# Redesigning a minibinder for a Paludibacterium DUF2946 protein

The target is a DUF2946 family protein from Paludibacterium.

Target sequence: MDEIVLKAMAKWPNTPAVYGWLRLDARGQWWIREERLGNPAMTDFFHRNYGRDSAGRFYVQNGPQRVYVSLDVAPYVASPGESGWLTLPWSEQDRARTAYMTPDGMLFLELGGELAVVDDRCLAGVVASGLPDWDGDMRHLPAWFIPSDQEARIPLCPETLPRLLSQYGIIREPKAQISR

Starting binder: MTAREKIIKQLDEVVEFYKELPEEDKKIFLELFKAGYAEALYNMYVIEEGDKDITKKEVEEIYKKYLKIMEK

Predicted complex (target, then binder):
């Protein structure tokens, strides 16, 4: 997080929180209500100031304002880079340790202890290189995924999205904690 | 302090934070600040604390004054 944002969080530990305005989609694109954000400077700020709380809710910290994020799928979106994985929002993680596939064909990676969904626009290529002998039939899902030609294969586990979210402590739709 | 006084104090502190931002970050801050901060103030200081000294419309009016100060 930016230094000025960290100082604001220390000064205002109980900032007013916003819910239901900011959304991260399955392609790593940001939305305020119904408008997609295309401004690179704004999305760069979001990526630098992205965090999670102890309850598993993800947010962008805007100094004295905490903006909780609704997640279409996962808190991170992964795509192939030149020497590893690119993630949105930014993660300084470069190695996948476990892969997961859902019954409907979504691929997830654990990157630095965080859960990322593979961007659907690159998924076919990622499957072709990472599962080179797979026929596409979920009944024949390999036990291993090849994250790159320079790395050892990693476990590939069949899982459902609800179980993955629970396993990684992720809340997709954050709400004010007033239920009583 | 009343909800009105707490909201004004919070908004004064927001303006101080805004003024310390690098110029390139000020526009970014304002775009997010417009995303529901007035509602967040009302929910925190009026609804959650139960102090009905100020209405939602009055919170919006105060918020808009502070937004104008920051937008110049």
């Amino acid at each position: 997080m930016d230094e000025i944002v960290l100082k604001a969080m220390a000064k205002w530990p109980n900032t007013p929180a916003v819910y239901g305005w900011l959304r991260l989609d399955a392609r790593g694109q940001w939305w305020i209500r119904e408008e997609r954000l295309g401004n690179p400077a704004m999305t760069d700020f979001f990526h630098r100031n992205y965090g999670r709380d102890s309850a598993g809710r993800f947010y962008v910290q805007n100094g004295p304002q905490r903006v909780y994020v609704s997640l279409d799928v996962a808190p991170y979106v992964a795509s192939p880079g030149e020497s590893g994985w690119l993630t949105l929002p930014w993660s300084e993680q470069d190695r996948a340790r476990t892969a997961y596939m859902t019954p409907d064909g979504m691929l997830f990676l654990e990157l630095g202890g965080e859960l990322a969904v593979v961007d659907d626009r690159c998924l076919a290529g990622v499957v072709a290189s990472g599962l080179p002998d797979w026929d596409g039939d979920m009944r024949h899902l390999p036990a291993w995924f090849i994250p790159s030609d320079q790395e050892a294969r990693i476990p590939l586990c069949p899982e459902t999205l609800p179980r993955l979210l629970s396993q990684y402590g992720i809340i997709r739709e954050p709400k004010a904690q007033i239920s009583r | 302090m009343t909800a009105r006084e707490k909201i004004i104090k919070q908004l004064d502190e927001v303006v101080e934070f805004y003024k310390e931002l690098p110029e390139e970050d000020k526009k970014i801050f304002l775009e997010l600040f417009k995303a529901g901060y007035a509602e967040a103030l009302y929910n925190m200081y009026v609804i959650e604390e139960g102090d009905k000294d100020i209405t939602k419309k009055e919170v919006e009016e105060i918020y808009k004054k502070y937004l104008k100060i920051m937008e110049k």

None of these binders has been made or tested, so every structure and outcome is a prediction.

## 1. A35Q

Binder A35, in helix 2, rests against target W21. With glutamine here, predicted affinity is neither raised nor lowered, and the starting sequence remains the working design. Q35 adds a backbone hydrogen bond with target W21 and a hydrogen bond to R33, with no evident payoff in this setting.

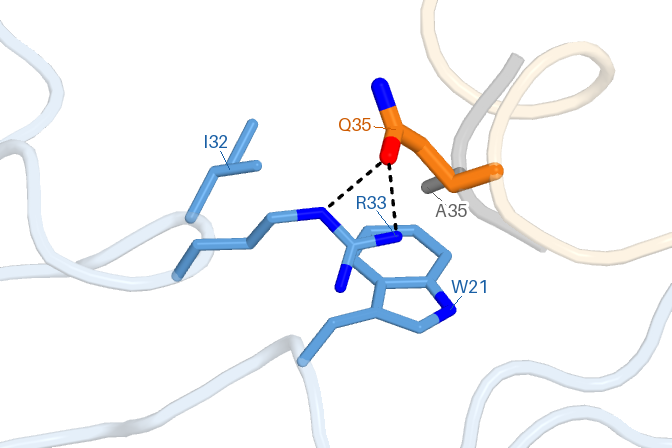
A35Q beside target W21, I32 and R33, with the old side chain gray, the new one orange and target residues blue. Each close-up shows one of several predicted models, with close polar atoms joined by dashes; a bond that most other predictions lack is treated as absent in the text.

## 2. E31K+A35Q+M44Q

In binder helix 2, E31 touches target M42 and A35 touches W21; in helix 3, M44 lies against target N14 and P16. The combination appears highly beneficial to predicted binding and becomes the working design.

K31 forms a salt bridge with target E35, Q35 again bonds to W21 and R33, and both reach I32. Q44 hydrogen-bonds to the target's N14 backbone. Better polar pairing probably helps, though this trial cannot divide the credit.

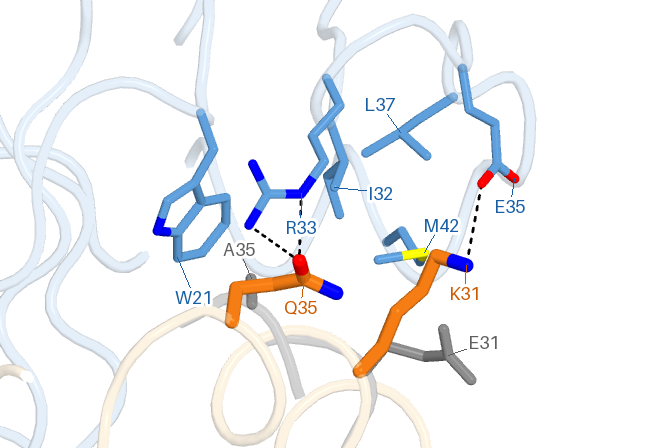
A35Q and E31K with target W21, I32, R33, E35 and M42.

## 3. G36M

Binder G36, in the loop after helix 2, only grazes target V18. Given methionine, the model expects greatly diminished binding. M36 reaches target V18, W21, I32 and V67, but binder F29, K31 and L32 all lose contacts. The turn may need glycine's flexibility or small size.

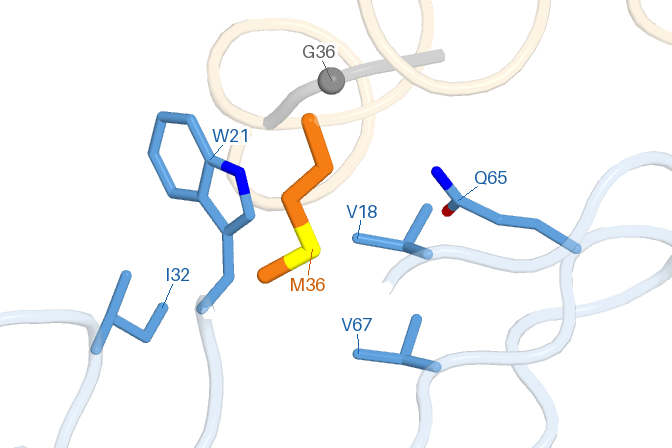
G36M among target V18, W21, I32 and V67.

## 4. V14I

Consider V14I in binder helix 1, where valine touches target P64. Predicted affinity rises, and the change is kept. Isoleucine meets the same proline, perhaps fitting more snugly with its extra carbon, while binder Q10 gains contact with target T15.

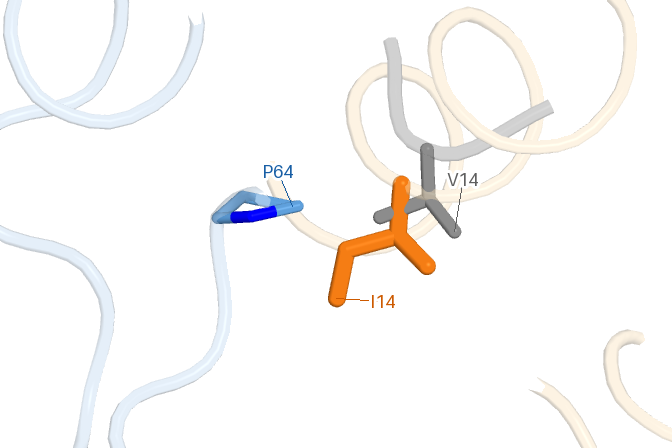
V14I next to target P64.

## 5. K31E

Binder K31 pairs with target E35 and touches I32 and M42. Restoring glutamate appears detrimental to modelled binding, so lysine stays. Of those partners, E31 retains only M42. Losing the salt bridge and placing a negative charge near target E35 is the likely cost.

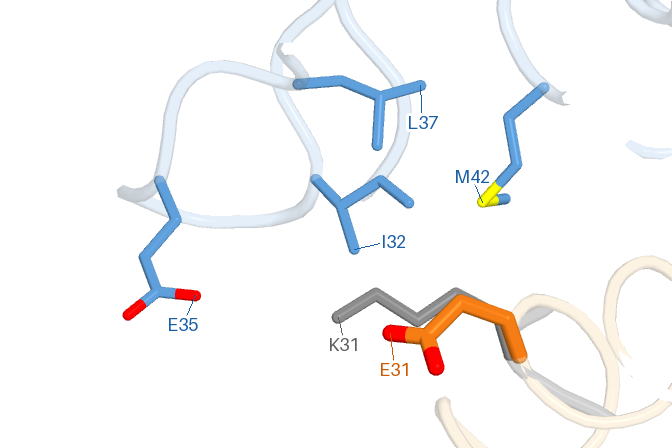
K31E near target I32, E35 and M42.

## 6. Q10F

Binder Q10, in helix 1, hydrogen-bonds to target T15 and lies against P16. Given phenylalanine, the model expects improved binding, and F10 joins the working design. The ring contacts target W12, T15, P16 and P64. Covering this largely nonpolar patch seems to outweigh the lost hydrogen bond.

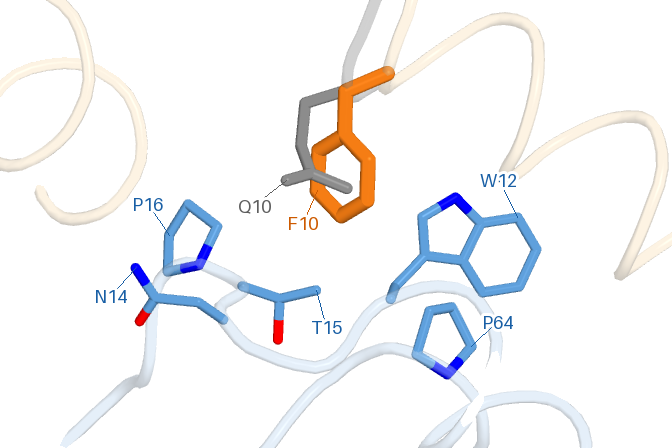
Q10F with target W12, T15, P16 and P64.

## 7. E24D+F33H+Y37F

In binder helix 2, E24 skims target A41, and F33 skims N62 and Q65. Binder loop residue Y37 hydrogen-bonds to the target's P16 backbone and touches V18 and Q65. Together the changes lower predicted affinity and are dropped.

H33 gains a backbone hydrogen bond with target Q65, D24 has no lasting contact, and F37 loses the P16 bond and V18 contact. The missing hydroxyl is a plausible cause, but it is not tested alone.

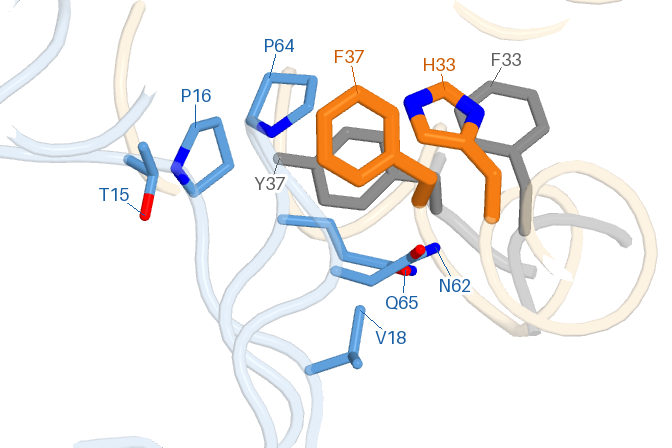
Y37F and F33H near target P16, V18, N62 and Q65.

## 8. E48K

Binder E48, in helix 3, only brushes target Q177. Reversing its charge appears inconsequential for predicted binding, and E48 stays. Lysine finds no stable partner, suggesting that this position is peripheral.

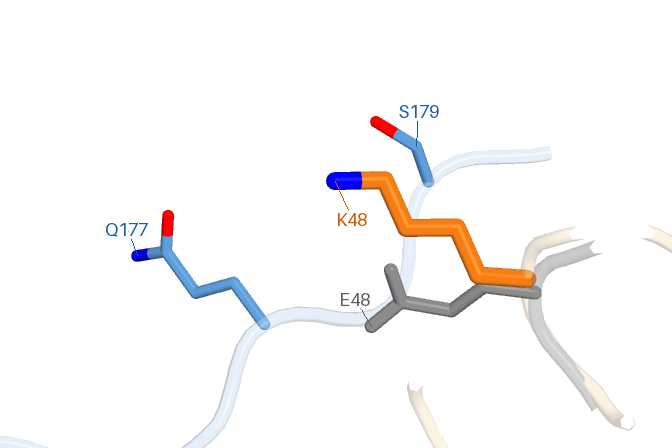
E48K near target Q177 and S179.

## 9. L32R

Binder L32, in helix 2, nestles against target W21, F46 and N62. Given arginine, the model expects far weaker binding, so leucine stays. The variant cannot be placed reliably, leaving its contacts unknown. Burying a charge among aromatic rings is probably costly.

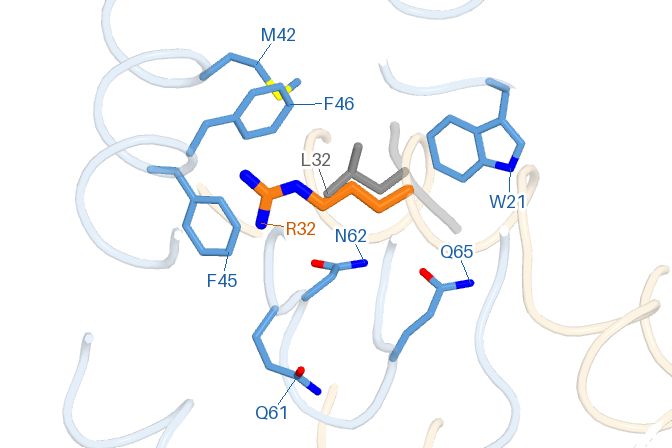
L32R overlaid on the earlier design's pose, with target W21, F46 and N62.

## 10. L32F

Consider phenylalanine in the same pocket of target W21, F46 and N62. Predicted affinity falls sharply, and the change is discarded. F32 also reaches target I32 and V67, but binder F29 loses its backbone hydrogen bond to N62. Alongside the arginine result, this suggests that shape matters as well as nonpolar character.

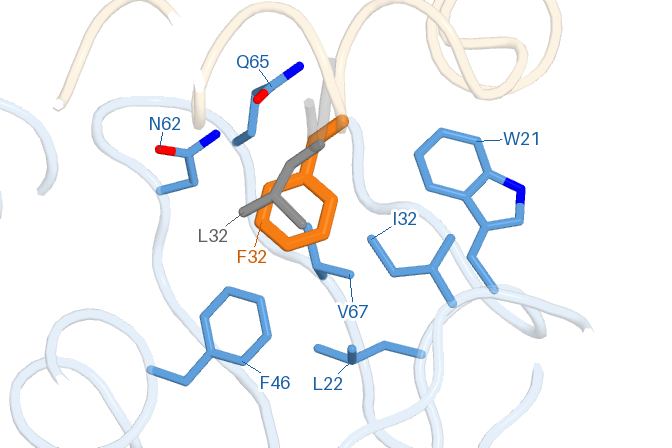
L32F among target W21, I32, F46, N62 and V67.

## 11. F17W

Binder F17, in helix 1, contacts target I4, A8, W12, G63 and P64. Tryptophan appears to make little difference to computed binding, so F17 remains. W17 gives up target I4 and A8 while binder L21 picks up I4, which may partly compensate.

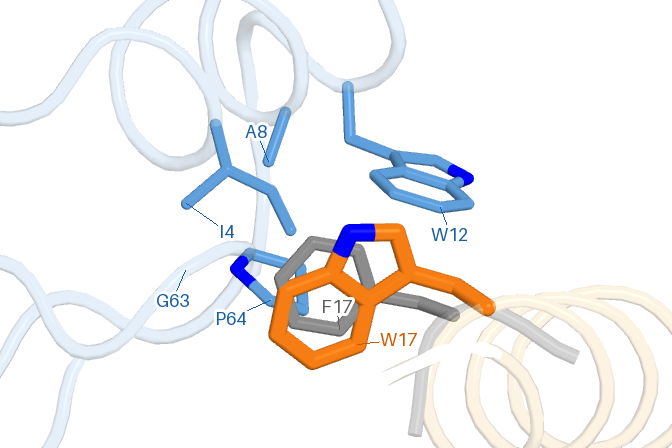
F17W with target I4, A8, W12, G63 and P64.

## 12. K31V+Y37V+Q44Y

Binder K31 supplies the salt bridge to target E35, while Y37 and Q44 bond to the target backbone at P16 and N14. Given these changes, the model expects greatly diminished binding, and none is kept.

All of those polar links disappear. V31 touches only target M42, V37 hardly reaches the target, and Y44 lies against T15 and P16. Any of the losses could contribute.

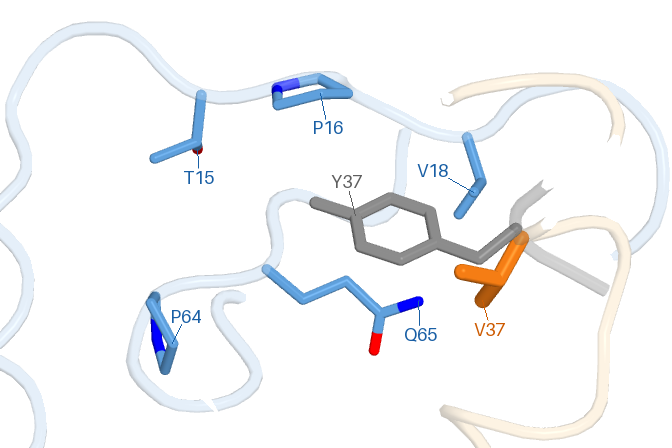
Y37V near target P16, V18 and Q65.

## 13. Q35A

Consider reverting binder Q35, which touches target W21 and I32 and hydrogen-bonds to R33. Predicted affinity drops steeply, so glutamine stays. Alanine keeps the packing but loses the bonding to R33, and binder L32 loses contact with target W21.

Since A35Q alone is neutral in trial 1, glutamine's value seems to depend on the other changes now present, possibly nearby binder K31.

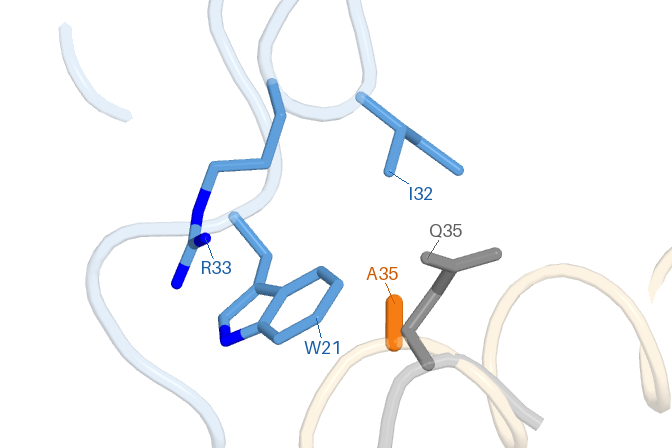
Q35A beside target W21, I32 and R33.

## 14. Y45G

Binder Y45, in helix 3, leans on target P16. Glycine appears highly detrimental to predicted binding and is not adopted. The contact vanishes, although binder L41 now meets P16, and binder D25 sits near the like-charged target D2. Glycine may also destabilize the helix.

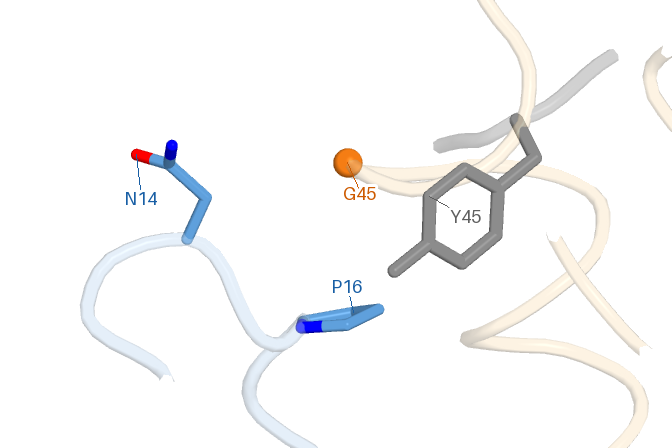
Y45G near target N14 and P16, with the old binder overlaid on the new pose.

## 15. F29L

Binder F29, in helix 2, touches target N62 and P64 and makes a backbone hydrogen bond with N62. Given leucine, the model expects diminished binding, so F29 is retained. L29 still touches N62 but loses the bond and the P64 contact, probably because it lacks the ring's reach.

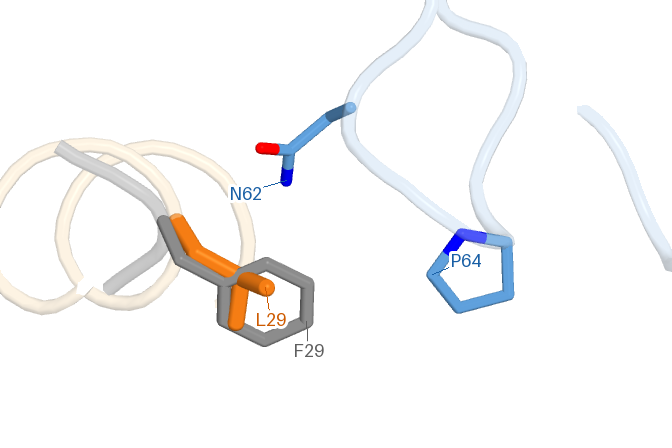
F29L beside target N62 and P64.

## 16. E13R+I28M+K31R

Binder E13, in helix 1, hydrogen-bonds to target W12. In helix 2, I28 touches target M42 and F45, and K31 pairs with E35. These changes lower predicted affinity, and the working design stands.

R13 loses the hydrogen bond, M28 keeps the same partners, and R31 preserves the salt bridge but loses target I32. Binder F10 also parts from target W12. Disruption around that tryptophan may be responsible, though no change is isolated.

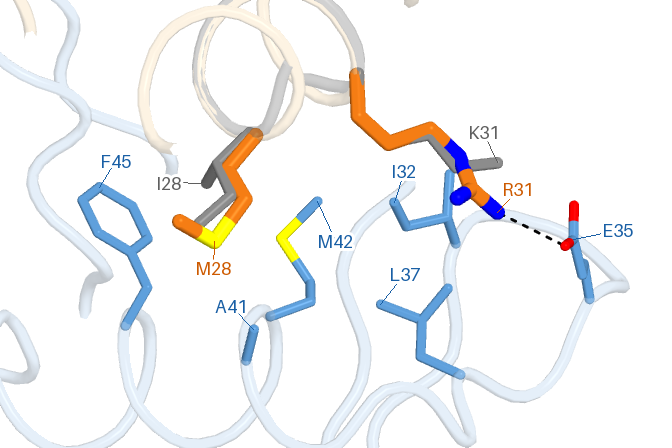
K31R and I28M with target I32, E35, M42 and F45.

## 17. Q35W

Binder Q35 bonds to target R33 while resting on W21 and I32. Tryptophan appears strongly detrimental to modelled binding and is rejected. It adds contacts with target L22 and V67, but the R33 bonding and binder K31's salt bridge are lost. The bulky ring probably displaces its neighbors.

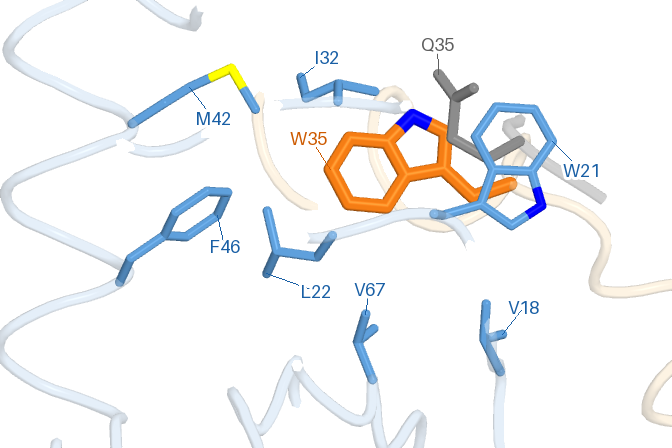
Q35W among target W21, L22, I32 and V67.

## The final design

The best design is the one from trial 6, carrying Q10F+V14I+E31K+A35Q+M44Q. It is predicted to bind far better than the start, with a confidently modelled interface.

Final binder: MTAREKIIKFLDEIVEFYKELPEEDKKIFLKLFKQGYAEALYNQYVIEEGDKDITKKEVEEIYKKYLKIMEK

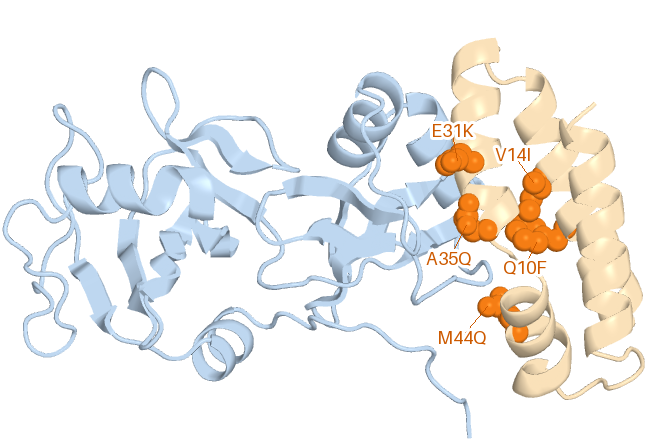
The final complex, with the target pale blue, the binder pale orange and side chains that differ from the start as orange spheres.

## What this target wants

On binder helix 1, the predictions favor nonpolar coverage of target W12, P16 and P64: phenylalanine at 10, isoleucine at 14 and an aromatic ring at 17. Binder E13 adds a hydrogen bond to target W12.

On helix 2, they favor F29 against target N62 and P64, and L32 against W21 and F46, with binder I28 covering M42 and F45. Beside this packing, they prefer lysine at 31 facing target E35 together with glutamine at 35 bonding to R33.

Further along the binder, they favor keeping G36 in the turn and Y45 against target P16. Binder Y37 and Q44 bond to the target backbone, though their support comes only from combined changes.

The predictions argue against arginine or phenylalanine at binder position 32, a negative charge at 31, bulky residues at 35 or 36, and trimming 29, 35 or 45. Larger side chains that reach more of the target repeatedly fare worse when existing hydrogen bonds or salt bridges are lost along the way.